# Shaping an antibody interface on Gar1

A loop glutamate of Gar1, an H/ACA RNA-protein complex protein from Asgard archaea, sits among hydrogen-bond partners from the starting antibody Fv's CDR-H2.

Target: MKKLGKVVVITNKGDLLVRTSKPIRLNSRIVNQELKTVGKAVDIIGPVSAPYIVVNTRQAEATAKKDETLYLFRSEPRQKTSRGKKAISSKKKRTKK

Starting design: VH: DVQLKQSGPGLVQPSQSLSITCTVSGFSLTSYLMHWVRQSPGKGLEWLGVITYKGTTYYNAAFISRLTISKDNSKSQVFFKMNSLQANDTGIYYCGRHDLDKGDWYWGQGTSVTVSS VL: DIQMTQTTSSLSASLGDRVTISCRASQDIEDFLNWYQQKPDGTVKLLIYYADNLASGVPSRFSGSGSGTDYSLTISNLEQEDIATYFCQQDYALPLTFGGGTKLEIK

The two are predicted to dock like this:
Amino acid sequence: MKKLGKVVVITNKGDLLVRTSKPIRLNSRIVNQELKTVGKAVDIIGPVSAPYIVVNTRQAEATAKKDETLYLFRSEPRQKTSRGKKAISSKKKRTKK
Amino acid sequence: DVQLKQSGPGLVQPSQSLSITCTVSGFSLTSYLMHWVRQSPGKGLEWLGVITYKGTTYYNAAFISRLTISKDNSKSQVFFKMNSLQANDTGIYYCGRHDLDKGDWYWGQGTSVTVSS
Amino acid sequence: DIQMTQTTSSLSASLGDRVTISCRASQDIEDFLNWYQQKPDGTVKLLIYYADNLASGVPSRFSGSGSGTDYSLTISNLEQEDIATYFCQQDYALPLTFGGGTKLEIK
């Protein structure tokens, strides 16, 4: 888990712009402090010394607010059938093709 | 100074419940993730679960049916309860503070648990 | 679940040596890799986070490296206090998973 940065802009289409000084891989999963998915990194824009990460929120399970701190973490979120507990798969395999 | 002090029983009979309290000082439970990890001779280190800033819990699927993690922020306490212990649950149980912003981890001293037959 | 493998379970070295402990993940974990030291008394301490960042208070003779699936912890100028078991751990996805450990002995 790694701190990404704060939401600077929420666009009219619902994308988030997050200022960061750290290189990240595109398609990285972006989460909030509750480890809920907020979106994924789809683009890097702006100057090389101070880029913005563009976070697409189409598959979000939580809404982000301006100035909220976001994190890089590949969580397998489990929508629980009971409140307060979340099952994590005990086994995860690569898809073979 | 950051401290995580663990309490709880050292000896548990089969099929009984284990309860451990992690009492913290030097920080607020509202600002950190609190994890539980155990170490056993047969399986090494296993992550058991986490409780978040606001009390959302995530559990290892192998333990979710018998494990409950909770906390009381005002008392600076994190609670671990696991039911239906068996001999292979023998090991050392740790609480851990995870700073999501800095990436730091601090571990409790561990609670040695023996499940006697 | 992401499997973490430390193929060397035990390692013996002399004081002043440089040792390298290896860890492999079953998939790309994008540098989400921590290293822990467990002393013989059971005390656990973070050494390295995010593959190569030195944790607070950890001597600079410890360093981390690697990417993708392959990661290493290096201890230069080995000291008596470095007698411990060293674990890698991924925090890329839940459940968090650990390597089997590498026990370091001085002799």

Every structure and binding outcome here comes from computation, not experiment. Numbering runs sequentially along each chain, and each step mutates the working design, the best so far.

## CDR-H2 and the target's tail

Step 1 makes heavy-chain Y58R. The tyrosine hydrogen-bonds to the target's E34 backbone and rests against L35 and K86. When the mutation is modeled, the complex is about as stable, so the working design stays. In a shifted pose, arginine bonds to the target's L35 backbone, perhaps offsetting the lost contacts.

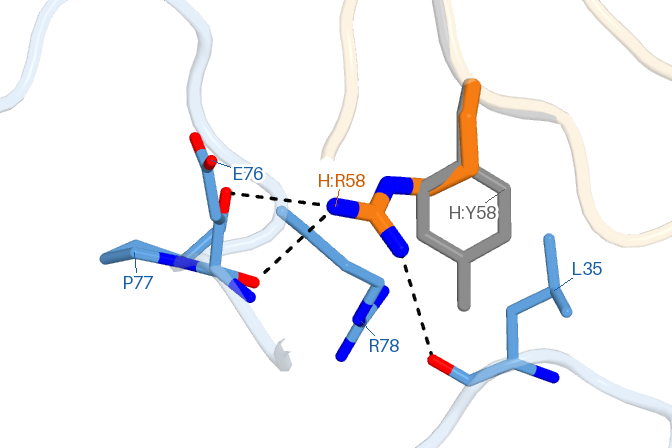
Heavy-chain Y58R, old side chain gray and new orange, with target L35, E76, P77 and R78 in blue. The close-ups each come from a single predicted structure, whose polar contacts are dashed; the discussion ignores those that don't recur across predictions.

Step 2, heavy-chain T52D, replaces a threonine that hydrogen-bonds to target E34. Predicted binding drops sharply, and no reliable pose emerges. Aspartate probably repels the neighboring glutamate.

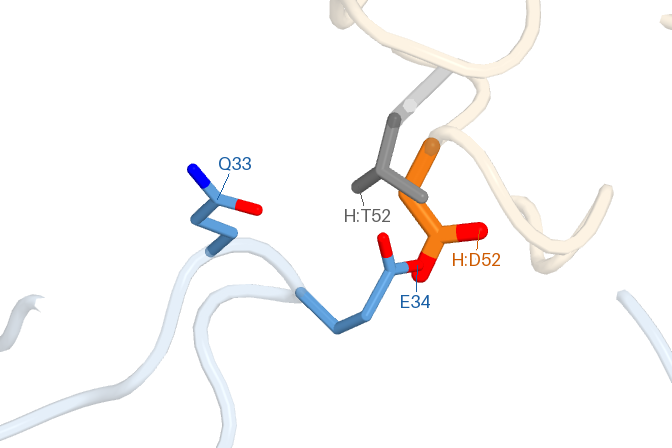
Heavy-chain T52D, overlaid on the earlier pose beside target Q33 and E34.

Step 3, light-chain P95F, replaces a proline lying against target I88. Computed binding afterward is weaker. The pose changes and phenylalanine finds no lasting contact, suggesting that proline's rigidity helps shape CDR-L3.

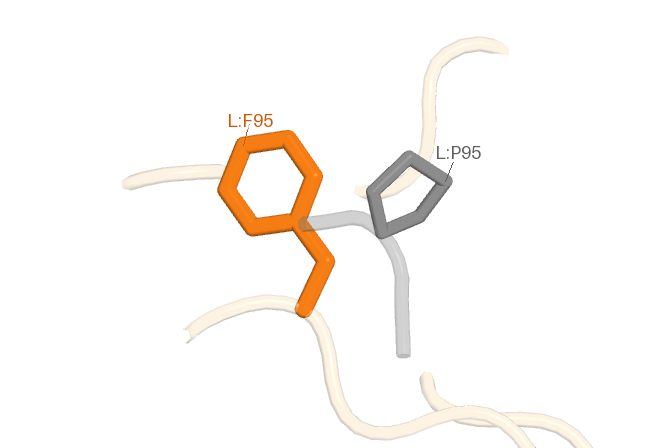
Light-chain P95F, with no target residue close enough to draw.

## Across both chains

Step 4 combines heavy-chain K54R and Y58I, at the target's E34 loop, with light-chain Q27L and Y92N, which touch target R94 and R74 respectively. This variant is predicted to bind less tightly than the working design. Isoleucine cannot make tyrosine's hydrogen bond, and asparagine keeps only the backbone bond to target R74. Either loss could matter.

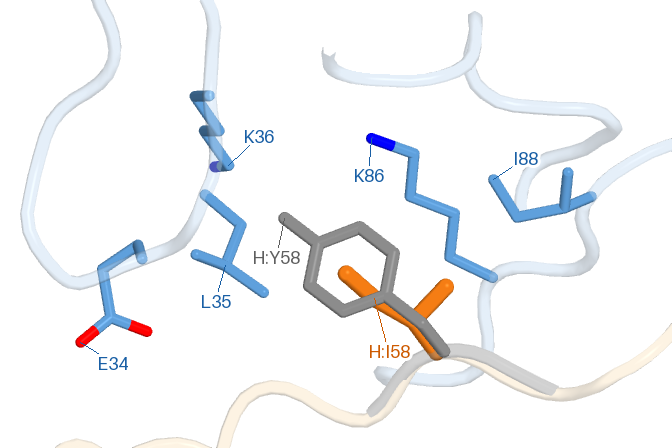
Heavy-chain Y58I near target E34, L35, K86 and I88.

Step 5 pairs heavy-chain T52V, at the hydrogen bond to target E34, with light-chain F32Y, where the ring meets target M1 and K2. Following these mutations, Gar1 is expected to be bound less well. The pose shifts and tyrosine reaches target L72, but valine has no hydroxyl for E34, a plausible cost.

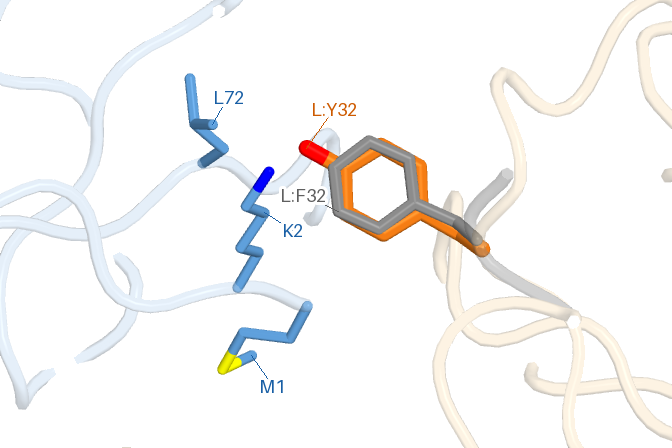
Light-chain F32Y with target M1, K2 and L72.

Step 6 makes heavy-chain L33V, T57S and H98R with light-chain L94I. In that order, the original residues touch target L35, graze the tail, meet M1, and contact F73 and I88. The modeled complex is greatly destabilized. Without a dependable pose, no single mutation can be blamed.

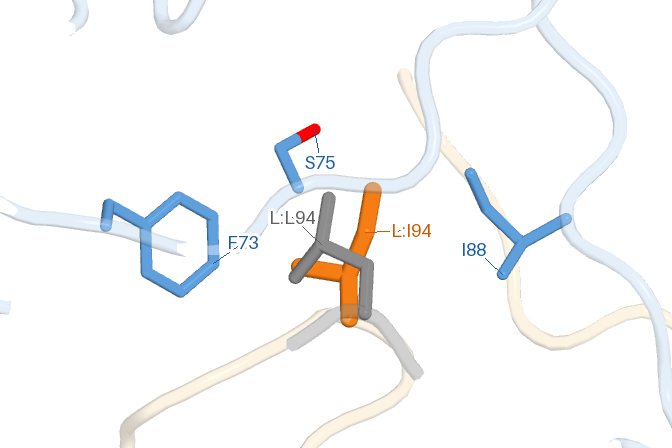
Light-chain L94I, overlaid on the earlier pose near target F73, S75 and I88.

## Around the target's N-terminus

Step 7 joins heavy-chain L100I, where leucine touches target M1 and Y71, to light-chain E30Y, where glutamate lies against target R25. Predicted binding falls steeply. No trustworthy pose is available to explain why.

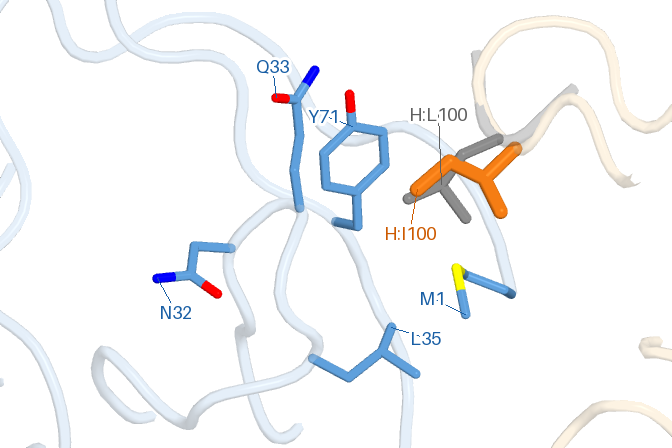
Heavy-chain L100I among target M1, Q33, L35 and Y71.

Step 8 makes light-chain E30A and F32I, changing the glutamate beside target R25 and the ring against M1 and K2. Computed binding is much stronger, and both mutations enter the working design. Alanine only brushes target R25, while isoleucine retains M1 and K2 and adds L72. Light-chain D28 now nestles against target R25, and light-chain Y50 bonds to the target's M1 backbone. Smaller side chains may let these loops settle closer, though neither mutation is tested alone.

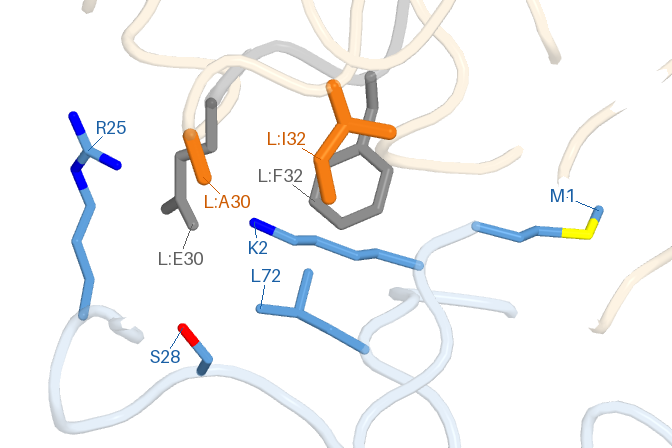
Light-chain F32I and E30A with target M1, K2, R25 and L72.

Step 9 tries heavy-chain L100I, with the leucine now touching target M1, Q33 and Y71. Taken alone, the mutation is predicted to tighten binding, and it is kept. Isoleucine holds target M1 and Y71 but loses Q33, so the contacts do not explain the gain. The loss in step 7 probably reflects light-chain E30Y or the different surrounding residues.

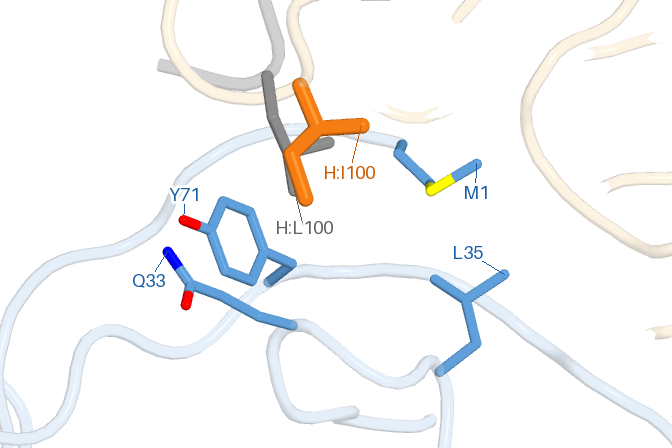
Heavy-chain L100I beside target M1, Q33, L35 and Y71.

## The E34 loop and the R74 backbone of Gar1

Step 10 makes heavy-chain Y53K, G55N and T56R with light-chain Y92L. The old heavy-chain residues respectively touch target Q33, graze E34 and hydrogen-bond to E34. The light-chain tyrosine meets target L72 and the R74 backbone. Following these mutations, Gar1 is expected to be bound better, and all four are carried forward.

In a shifted pose, lysine hydrogen-bonds to target Q33. Arginine bonds to the target's E34 backbone and forms a salt bridge with E61, despite the like charges of K36 and K96 nearby. Asparagine remains peripheral, and leucine preserves the earlier contacts. The new polar interactions may help, but their shares are unknown.

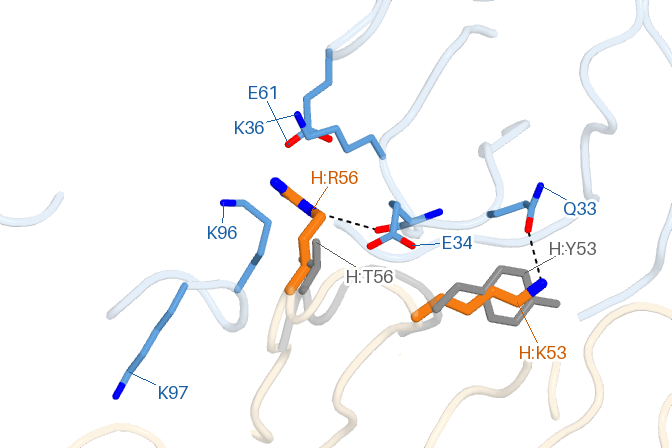
Heavy-chain T56R and Y53K with target Q33, E34, K36, E61 and K96.

Step 11 combines heavy-chain K54R, whose backbone bonds to target E34, with light-chain I32Y, against target M1, K2 and L72. When the pair is modeled, the complex is severely destabilized and has no reliable pose. Restoring a ring might crowd the target's N-terminus, although the arginine could also be responsible.

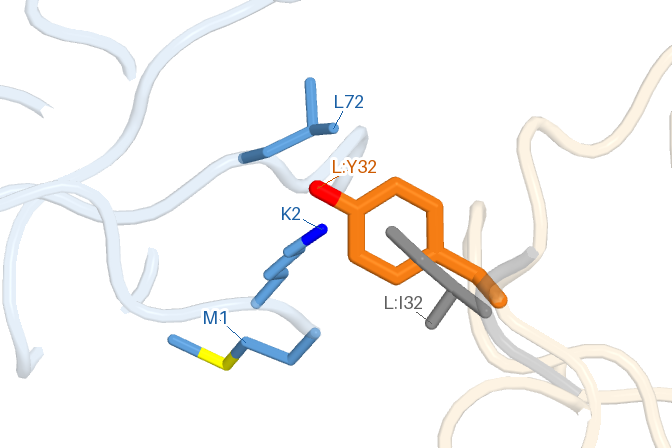
Light-chain I32Y, overlaid on the earlier pose with target M1, K2 and L72.

Step 12 makes heavy-chain R56T, at the salt bridge to target E61, and light-chain L92R, beside target L72 and R74. Predicted binding stays roughly level, and the working design is unchanged. Threonine bonds to target E34, arginine keeps leucine's contacts, and a shift brings light-chain L94 and P95 against target I88. The salt bridge seems dispensable here, perhaps because these contacts compensate.

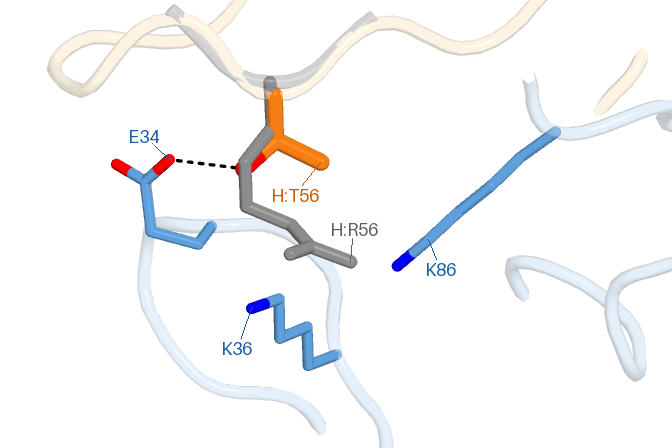
Heavy-chain R56T near target E34, K36 and K86.

## The hydrophobic contacts at target L35 and F73

Step 13 makes heavy-chain L33I, Y58F and D101E with light-chain L94F. The originals respectively touch target L35, bond to the E34 and L35 backbone, bond to Y71, and lie along F73 to S75. Computed binding afterward is far weaker, with no dependable pose. Losing tyrosine's hydroxyl and adding bulk near target F73 are both possible causes.

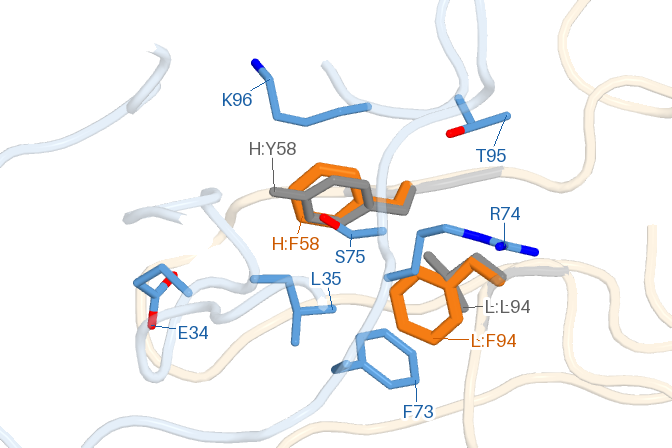
Heavy-chain Y58F and light-chain L94F, overlaid on the earlier pose near target E34, L35, F73 and R74.

Step 14 makes heavy-chain L33F, T52I and Y58N with light-chain I32L. All three heavy-chain residues touch target L35, and the latter two bond to E34. The light-chain isoleucine meets target M1, K2 and L72. This variant is predicted to bind far less tightly than the working design. Its pose is uncertain, but disrupted bonding around target E34 would fit steps 2 and 5.

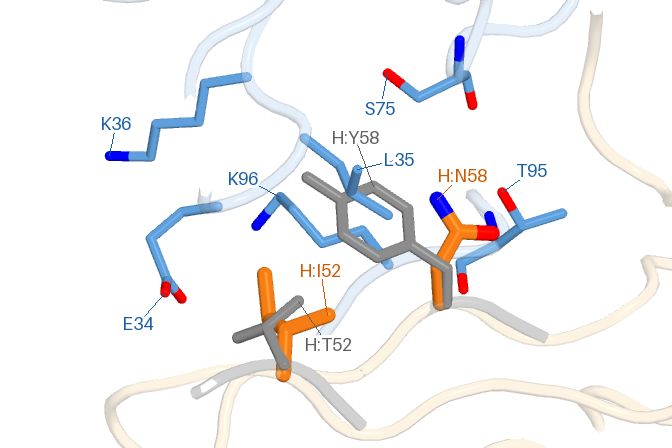
Heavy-chain Y58N and T52I, overlaid on the earlier pose near target E34, L35 and K96.

Step 15 pairs heavy-chain N55Y, which skims target E34, with light-chain L94P, where leucine touches target F73 and S75 and shares a backbone bond with R74. Following these mutations, Gar1 is expected to be bound far less well. The pose shifts and tyrosine finds no stable partner. Proline keeps the packing but loses the backbone bond, so its lack of an amide hydrogen is a likely contributor.

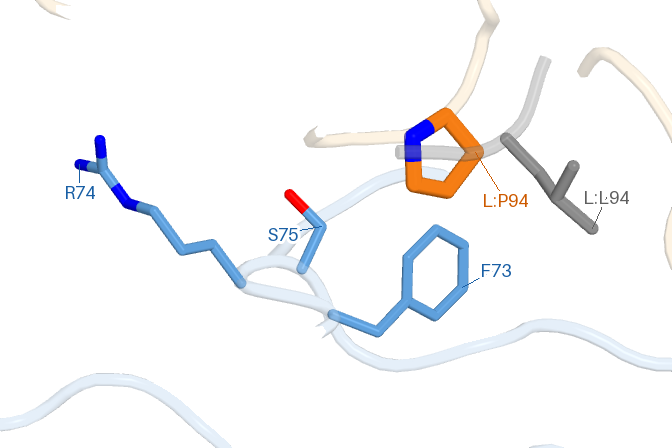
Light-chain L94P beside target F73, R74 and S75.

## The whole interface

The best design comes from step 10 and is predicted to bind far better than the start. It carries heavy-chain Y53K, G55N, T56R and L100I, and light-chain E30A, F32I and Y92L.

Final design: VH: DVQLKQSGPGLVQPSQSLSITCTVSGFSLTSYLMHWVRQSPGKGLEWLGVITKKNRTYYNAAFISRLTISKDNSKSQVFFKMNSLQANDTGIYYCGRHDIDKGDWYWGQGTSVTVSS VL: DIQMTQTTSSLSASLGDRVTISCRASQDIADILNWYQQKPDGTVKLLIYYADNLASGVPSRFSGSGSGTDYSLTISNLEQEDIATYFCQQDLALPLTFGGGTKLEIK

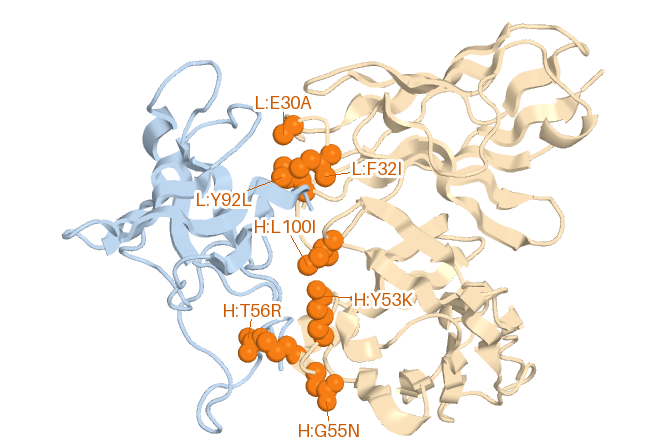
The final complex, target pale blue and binder pale orange, with mutated side chains as orange spheres.

The predictions favor hydrogen-bond donors around the target's Q33 to L35 loop, especially the hydroxyls of heavy-chain T52 and Y58, although arginine can stand in at 58. Heavy-chain K53 and R56 suit this region as part of a group.

Near target M1, they favor isoleucine at heavy-chain 100 and at light-chain 32, the latter together with a small residue at light-chain 30. Aspartates at heavy-chain 101 and light-chain 28 engage target Y71 and R25. Light-chain 92 and 94 hold the target's R74 backbone, a bond that survives varied side chains at 92.

The clearest thing to avoid is negative charge at heavy-chain 52. Nonpolar residues there, tyrosine at light-chain 30 or 32, and proline at light-chain 94 also look unfavorable, though each appears only in combination. Light-chain P95 is predicted to serve better than a bulky phenylalanine.